Designing a minibinder for an SMP-30/gluconolactonase/LRE family protein

The target is an SMP-30/gluconolactonase/LRE family protein from Chloroflexota, or possibly one domain of it: MDELEHVLAVQDELGEGPVWDAAGQVLYWVDIERGLIHQFHPSSGAHRVMKVGKKVGSLALRESGGMVLATEAGFAFWNEGEQGLRFIGDPEAHKPHTRFNDGAADRLGRFWAGTMGDSYSNHLYRLDPDLSIHVMESGIDISNGIGWSPDNRVMYYTDSSPGIIYAYDFDLESGEISNRRVWVERSGRPGVPDGLTVDCEGFVWSACWDGWCVERYDPQGKLERTIQMPVPRPTSVMFGGPDLNVLYITSARTGLSEAVLSQSPLSGDLFCLQPGVKGLPEPRFAG

The starting minibinder has this sequence: SAVSEEELRRQVLELVGGTKDPSARAEAQREGLIMLQHHLFILEFFKRSKHPRTQAAYKAYLRMSPEEQIGFVAALVAEIIAAAEARVRARR

Predicted complex (target, then binder):
């Protein structure tokens, strides 16, 4: 079962940030533009939507229950159905045109998310379990996919507009990064790298916005495999399923002309395939 | 019936050849040809898929005239040209 499957016809404006909850066997993802969180149980096919009311770029599940979100108004907690957002802090409250975009939790439960909207002046932030917020990188144009090698020695981080996936040396204990290098510089192919995830073999899967594909790179940054997509804007990827052997792929409709949308009628929908490799357990935020 | 790959390739090359900036034209040519290969793959995906929306899209494509099918591909390539021009502009 290596063929691409169409899973849900949700028609997201900007589907993003998929997170697999292995305990619940649930896929979560957001529609950033509509301020929605999707909840999908693949085993039953049950699907529902939570209305957040603000743009949510990414989420992580909390060890204590509920979620932490990177929203257009900063970091916030979200508990389903009760109290709406409980804000933690907005390191960019003074910037009228920025918002958080993609993010992920590292394996010691810190939540990383970066911003966009201020041309090459955006940042990557780390939210620690004590709720302190740290600037980890600067000079970013469109902060996107982030992930860690299985041994936690490398952090991968995407700046989409220049087509770059960076690699950093990562110290799991301290949460510090160093030795930034260009790991992949995408050229000669349509589109830019968007969301990413790391599989159990240490390969990086990167969705390619306007690229009609998802790409797999080996640990040295060499393109190993391309999954062609029937939509122009695949946005992000996440392993799920009981054995972590299903790769889920989100996509977007936003910004596409009616002509392109008529040619790509599944844009904004959820897809999956079984790629023949397993992912890694998704960590929770420890705060 | 579908317009041939050879004819679609010719049309793609003609479209990107109209791009005036030499750097943007070179990028658009490479990416336009890659997009053509994606287009051909997507048609096969729609042809073999059992999903009603993909089957409808495939049938709609086959009902298009040759000129309409070329226009379909041209719209996809136009997005490629625009993106290539933006990237070249951003590097300067």
């Amino acid at each position: 079962m290596d063929e691409l499957e169409h899973v849900l016809a949700v028609q997201d404006e900007l589907g993003e940030g998929p997170v697999w909850d292995a305990a619940g066997q649930v896929l979560y993802w957001v529609d950033i533009e509509r301020g929605l969180i999707h909840q999908f149980h693949p085993s039953s096919g049950a699907h529902r939507v939570m209305k957040v009311g603000k743009k949510v770029g990414s989420l992580a599940l909390r060890e204590s229950g509920g979620m932490v979100l990177a929203t257009e108004a900063g970091f916030a907690f979200w508990n389903e159905g009760e109290q709406g957002l409980r804000f933690i802090g907005d390191p960019e409250a003074h910037k009228p045109h920025t918002r958080f975009n993609d993010g992920a939790a590292d394996r010691l439960g810190r939540f990383w998310a970066g911003t966009m909207g201020d041309s090459y002046s955006n940042h990557l932030y780390r939210l620690d379990p004590d709720l302190s917020i740290h600037v980890m990188e600067s000079g970013i144009d469109i902060s996107n996919g982030i992930g860690w090698s299985p041994d936690n020695r490398v952090m991968y981080y995407t700046d989409s507009s220049p087509g770059i996936i960076y690699a950093y040396d990562f110290d799991l204990e301290s949460g510090e990064i160093s030795n930034r290098r260009v790991w992949v510089e995408r050229s000669g192919r349509p589109g830019v790298p968007d969301g990413l995830t790391v599989d159990c073999e240490g390969f990086v899967w990167s969705a390619c916005w306007d690229g009609w594909c998802v790409e797999r790179y080996d640990p040295q940054g060499k393109l190993e495999r391309t999954i062609q997509m029937p939509v122009p804007r695949p946005t992000s990827v996440m392993f799920g399923g009981p054995d972590l052997n299903v790769l889920y792929i989100t996509s977007a409709r936003t910004g596409l002309s009616e002509a392109v949308l008529s040619q790509s009628p599944l844009s904004g929908d959820l897809f999956c395939l079984q790629p023949g490799v397993k992912g890694l357990p998704e960590p929770r935020f420890a705060g | 019936s579908a317009v041939s790959e050879e004819e679609l390739r010719r049309q793609v090359l003609e479209l990107v050849g109209g791009t005036k900036d030499p750097s943007a034209r070179a990028e658009a040519q490479r990416e336009g040809l890659i997009m053509l290969q994606h287009h051909l793959f997507i048609l096969e995906f729609f042809k073999r898929s059992k999903h009603p929306r993909t089957q409808a899209a495939y049938k709609a494509y086959l009902r298009m005239s040759p000129e309409e099918q070329i226009g379909f591909v041209a719209a996809l390539v136009a997005e490629i040209i625009a993106a290539a021009e933006a990237r070249v502009r951003a590097r300067r």

Every structure and every effect on binding described here is computed, not measured.

The first step, F45Y in binder helix 2, outperforms the starting design in silico. Phe45 rests against the target's Leu4 and Pro230, whereas Tyr45 keeps only Pro230. The added hydroxyl shows no hydrogen bond in this model, so the contacts do not explain the gain. This variant becomes the template, the best design so far, on which further replacements are made.

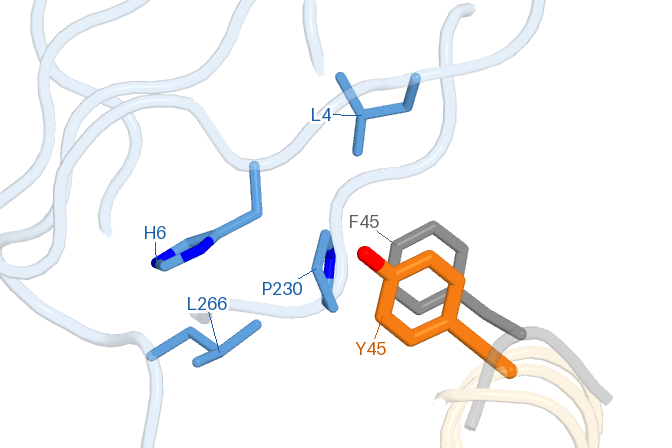
F45Y beside target Leu4, His6, Pro230 and Leu266, with the old side chain gray, the new one orange and target residues blue. Each close-up shows one of several predicted models, with close polar atoms joined by dashes; the text goes by what most predictions agree on, which may be fewer bonds.

Y61N, in helix 3, is predicted to weaken binding. Tyr61 lies against the target's Gln263, which Asn61 only grazes. Asparagine could in principle hydrogen-bond to glutamine, but it probably lacks the reach of the aromatic ring. The template keeps Tyr61.

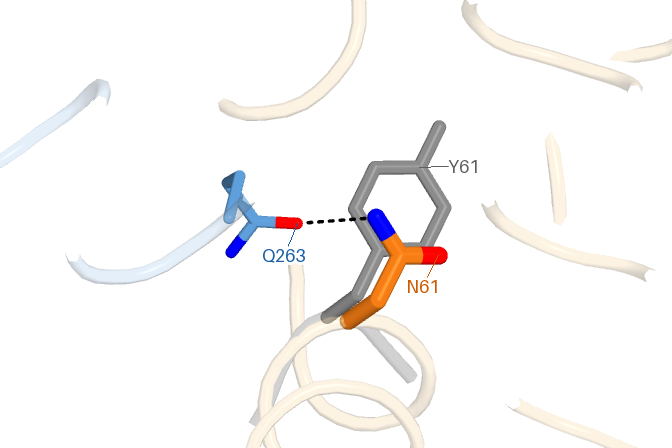
Y61N beside target Gln263.

In the same helix, A57G underperforms the template in silico. Ala57 touches the target's Pro265, while glycine makes no lasting contact. Elsewhere, binder Tyr45 picks up target Leu4, and binder His38 stops packing against target Gln228. Removing the methyl group probably costs both nonpolar contact and helix stability, and the replacement is dropped.

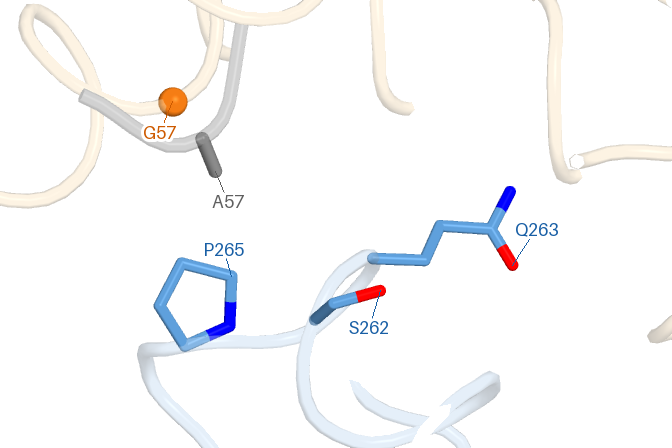
A57G near target Ser262, Gln263 and Pro265.

With I42Y, in helix 2, predicted binding weakens greatly. Ile42 sits against the target's Trp212, but the tyrosine variant cannot be placed reliably, so there are no new contacts to interpret. One plausible reading is that a long ring with a polar tip does not fit this hydrophobic spot. Ile42 stays.

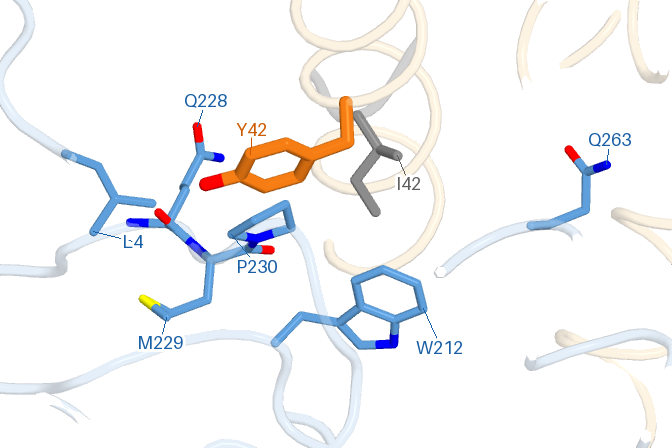
I42Y among target Leu4, Trp212, Gln228, Met229, Pro230 and Gln263.

R53Y, in helix 3, underperforms in silico by a wide margin. Arg53 touches the target's Gln11 and Pro265, hydrogen-bonds to the Pro265 backbone and forms a salt bridge with Asp269. With Tyr53, the binder's position becomes uncertain. Tyrosine has no positive charge to pair with aspartate, which may account for the loss, and the template is unchanged.

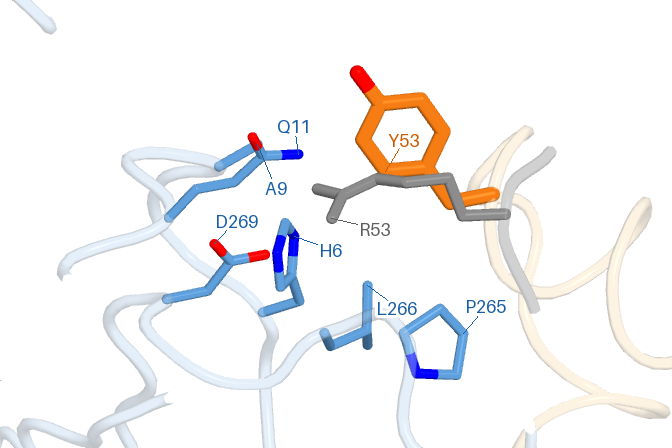
R53Y near target Gln11, Pro265 and Asp269.

The next step, Y61I, is predicted to weaken binding and is set aside. Ile61 loses the tyrosine's contact with target Gln263 and finds no steady substitute. Binder His51 meets target His6, while binder Ile34 leaves target Arg189. Since a polar and a nonpolar replacement both fall short, the ring's size or shape seems to matter more than polarity.

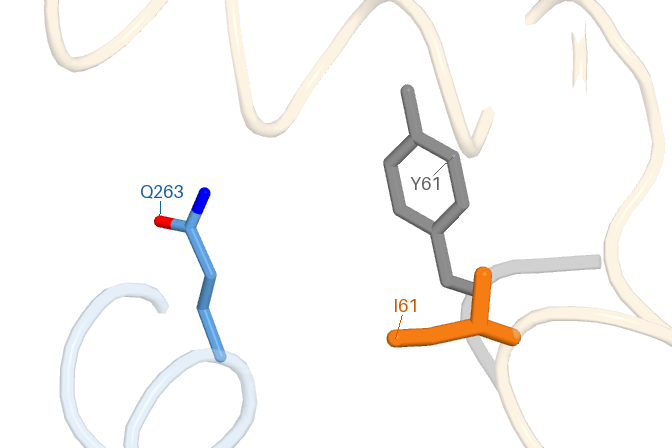
Y61I beside target Gln263.

A60T, also in helix 3, leaves predicted binding about the same. Ala60 has no consistent contact with the target, and Thr60 merely brushes its Gln263. The position seems too peripheral for a small addition to count, so the template retains alanine.

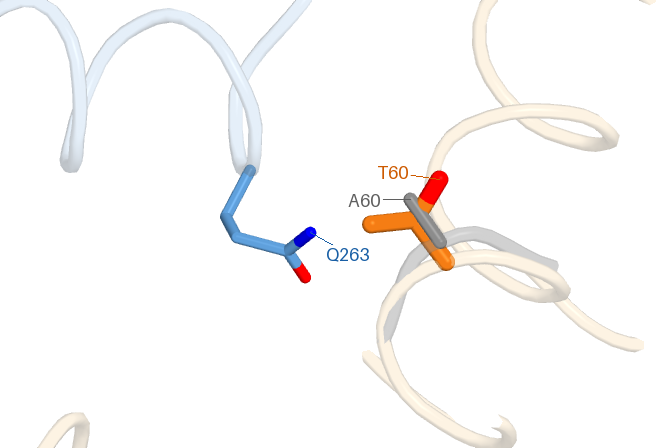
A60T beside target Gln263.

A57H outperforms the template in silico by a large margin. Like alanine, His57 contacts the target's Pro265, but the binder as a whole shifts. Its Ile42 now reaches target Gln263 and Ser264, and its Tyr45 hydrogen-bonds to the backbone of target Leu4. In exchange, binder Glu31 leaves target Arg189 and Pro190, and binder Ile34 also leaves Arg189. The progression from glycine through alanine to histidine suggests that more surface against the proline ring helps, although the gain may owe as much to the new pose. His57 joins the template.

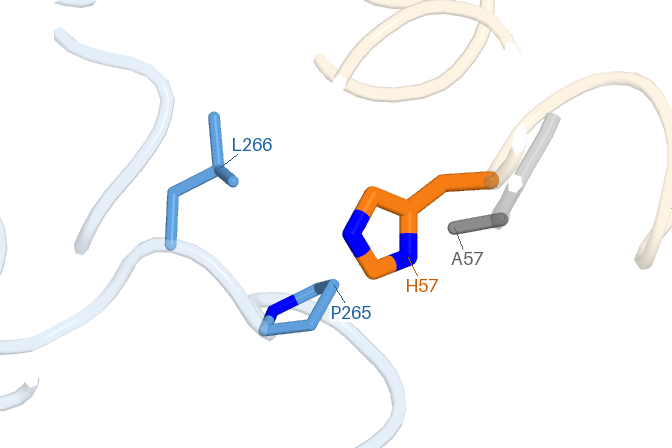
A57H near target Pro265 and Leu266, with the old binder laid onto the new pose.

H39S, in helix 2, is predicted to weaken binding sharply. His39 only skims the target's Gln263, and Ser39 has no stable contact, but the pose moves again. Binder Ile42 loses target Pro230, Gln263 and Ser264, while binder Glu31 settles against target Gly188 and Arg189, and binder Ile34 returns to Arg189. A residue with little direct contact may thus help hold a favorable orientation. His39 is kept.

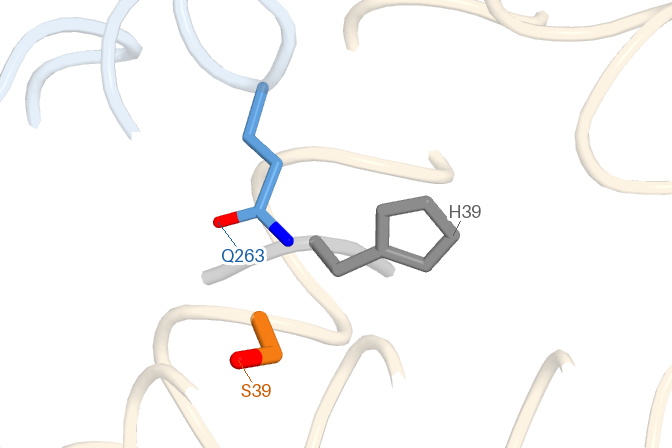
H39S beside target Gln263.

In helix 4, L76V is predicted to strengthen binding. Leu76 touches the target's Ala259, Val260 and Gln263, and the shorter valine keeps Ala259 and Val260. Target Gln263 also parts from binder Phe72 and instead nestles against binder Met35 and His39, hydrogen-bonding to the histidine. The smaller side chain may give this glutamine room to engage helix 2. Val76 is carried forward.

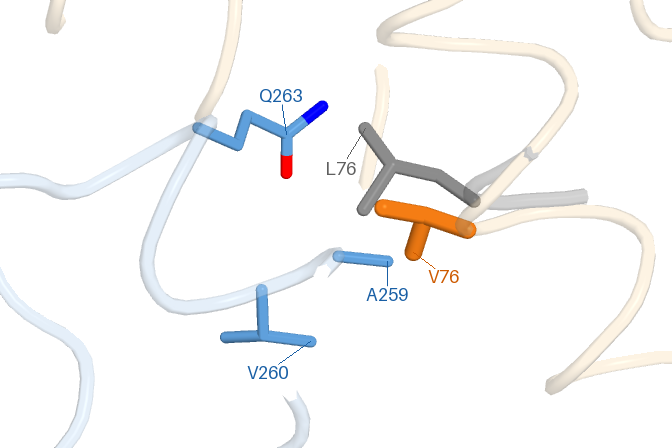
L76V near target Ala259, Val260 and Gln263.

The helix 2 replacement H38F underperforms the new template in silico. Both rings lie against the target's Trp212, so the contacts leave the difference unexplained. Histidine's smaller size or its polarity may suit the site better, and His38 remains.

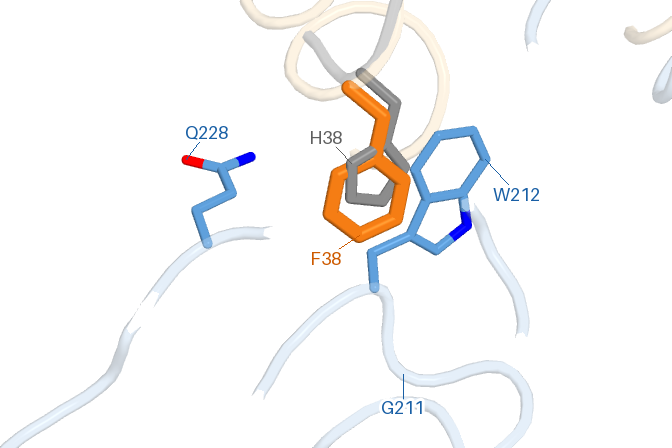
H38F near target Gly211, Trp212 and Gln228.

Y45F, which reverses the first step, performs on a par with the template in silico. Tyr45 now hydrogen-bonds to the backbone of target Leu4 and His6, and fits against those residues, Pro230 and Leu266. Phe45 gives up the hydrogen bonds but preserves the packing and adds target Phe271, which may compensate. The earlier advantage of tyrosine seems to depend on the rest of the design. The template keeps Tyr45.

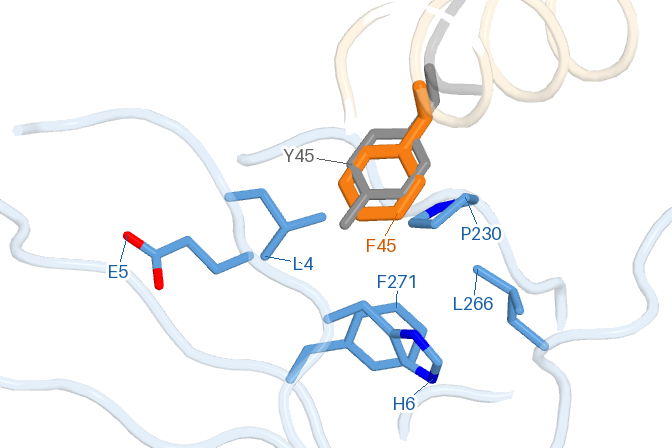
Y45F among target Leu4, His6, Pro230, Leu266 and Phe271.

At the same position, Y45K is predicted to weaken binding severely and is not adopted. Whereas tyrosine covers the patch around target Leu4, Pro230 and Leu266, the lysine variant yields no trustworthy arrangement of the complex. A flexible, charged side chain is probably a poor substitute for a ring on this largely nonpolar surface.

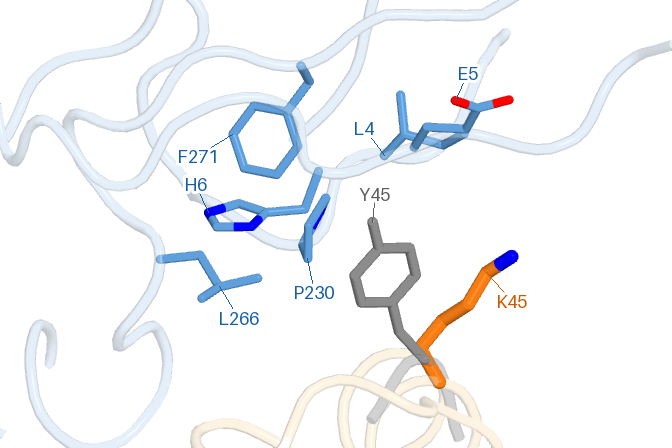
Y45K among target Leu4, His6, Pro230, Leu266 and Phe271.

F41L, one turn away in helix 2, underperforms in silico. Phe41 spreads over the target's Gln228, Met229 and Pro230, while Leu41 makes only glancing contact with target Met1 and Gln228. Leucine is hydrophobic too, so the broad, flat ring is probably what matters. Phe41 stays.

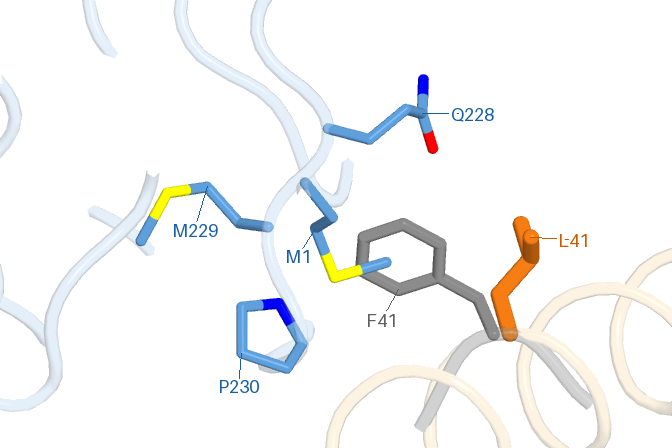
F41L near target Met1, Gln228, Met229 and Pro230.

The best design overall is F45Y+A57H+L76V, which far outperforms the start in silico and has a confidently predicted interface: SAVSEEELRRQVLELVGGTKDPSARAEAQREGLIMLQHHLFILEYFKRSKHPRTQAHYKAYLRMSPEEQIGFVAAVVAEIIAAAEARVRARR

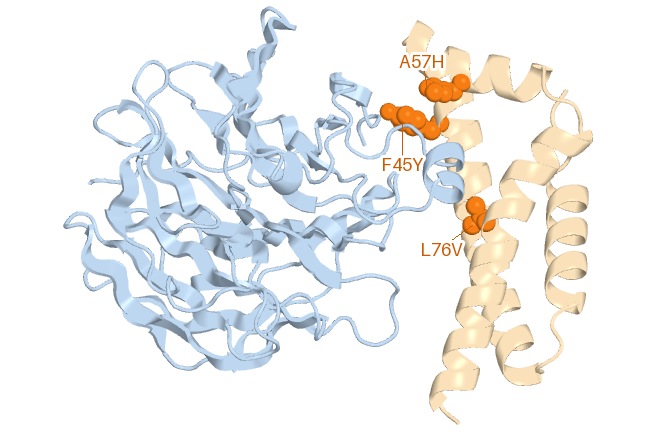
The whole final complex, with the target pale blue, the binder pale orange and the side chains of F45Y+A57H+L76V as orange spheres.

The predictions favor a binder whose helix 2 carries most of the interface. It wants a ring at position 41 over target Gln228 to Pro230, a compact hydrophobic side chain such as Ile42 against target Trp212 and Pro230, and tyrosine or phenylalanine at 45 on the patch around target Leu4 and Leu266. Histidine is preferred to phenylalanine at 38, beside target Trp212, and to serine at 39, where it hydrogen-bonds to target Gln263.

On the other helices, the predictions favor histidine at 57 against target Pro265 and a small hydrophobic residue at 76 against target Ala259 and Val260. Binder Met35, Phe46, Thr54, Phe72 and Glu79 also touch the target, but their preferences are untested. Binder Arg53 and Tyr61 beat their replacements in an earlier pose, though neither is among the final contacts.

The changes to avoid, by these predictions, are above all tyrosine at 42 or 53, serine at 39 and lysine at 45, followed by glycine at 57, phenylalanine at 38 and loss of the ring at 41 or 61.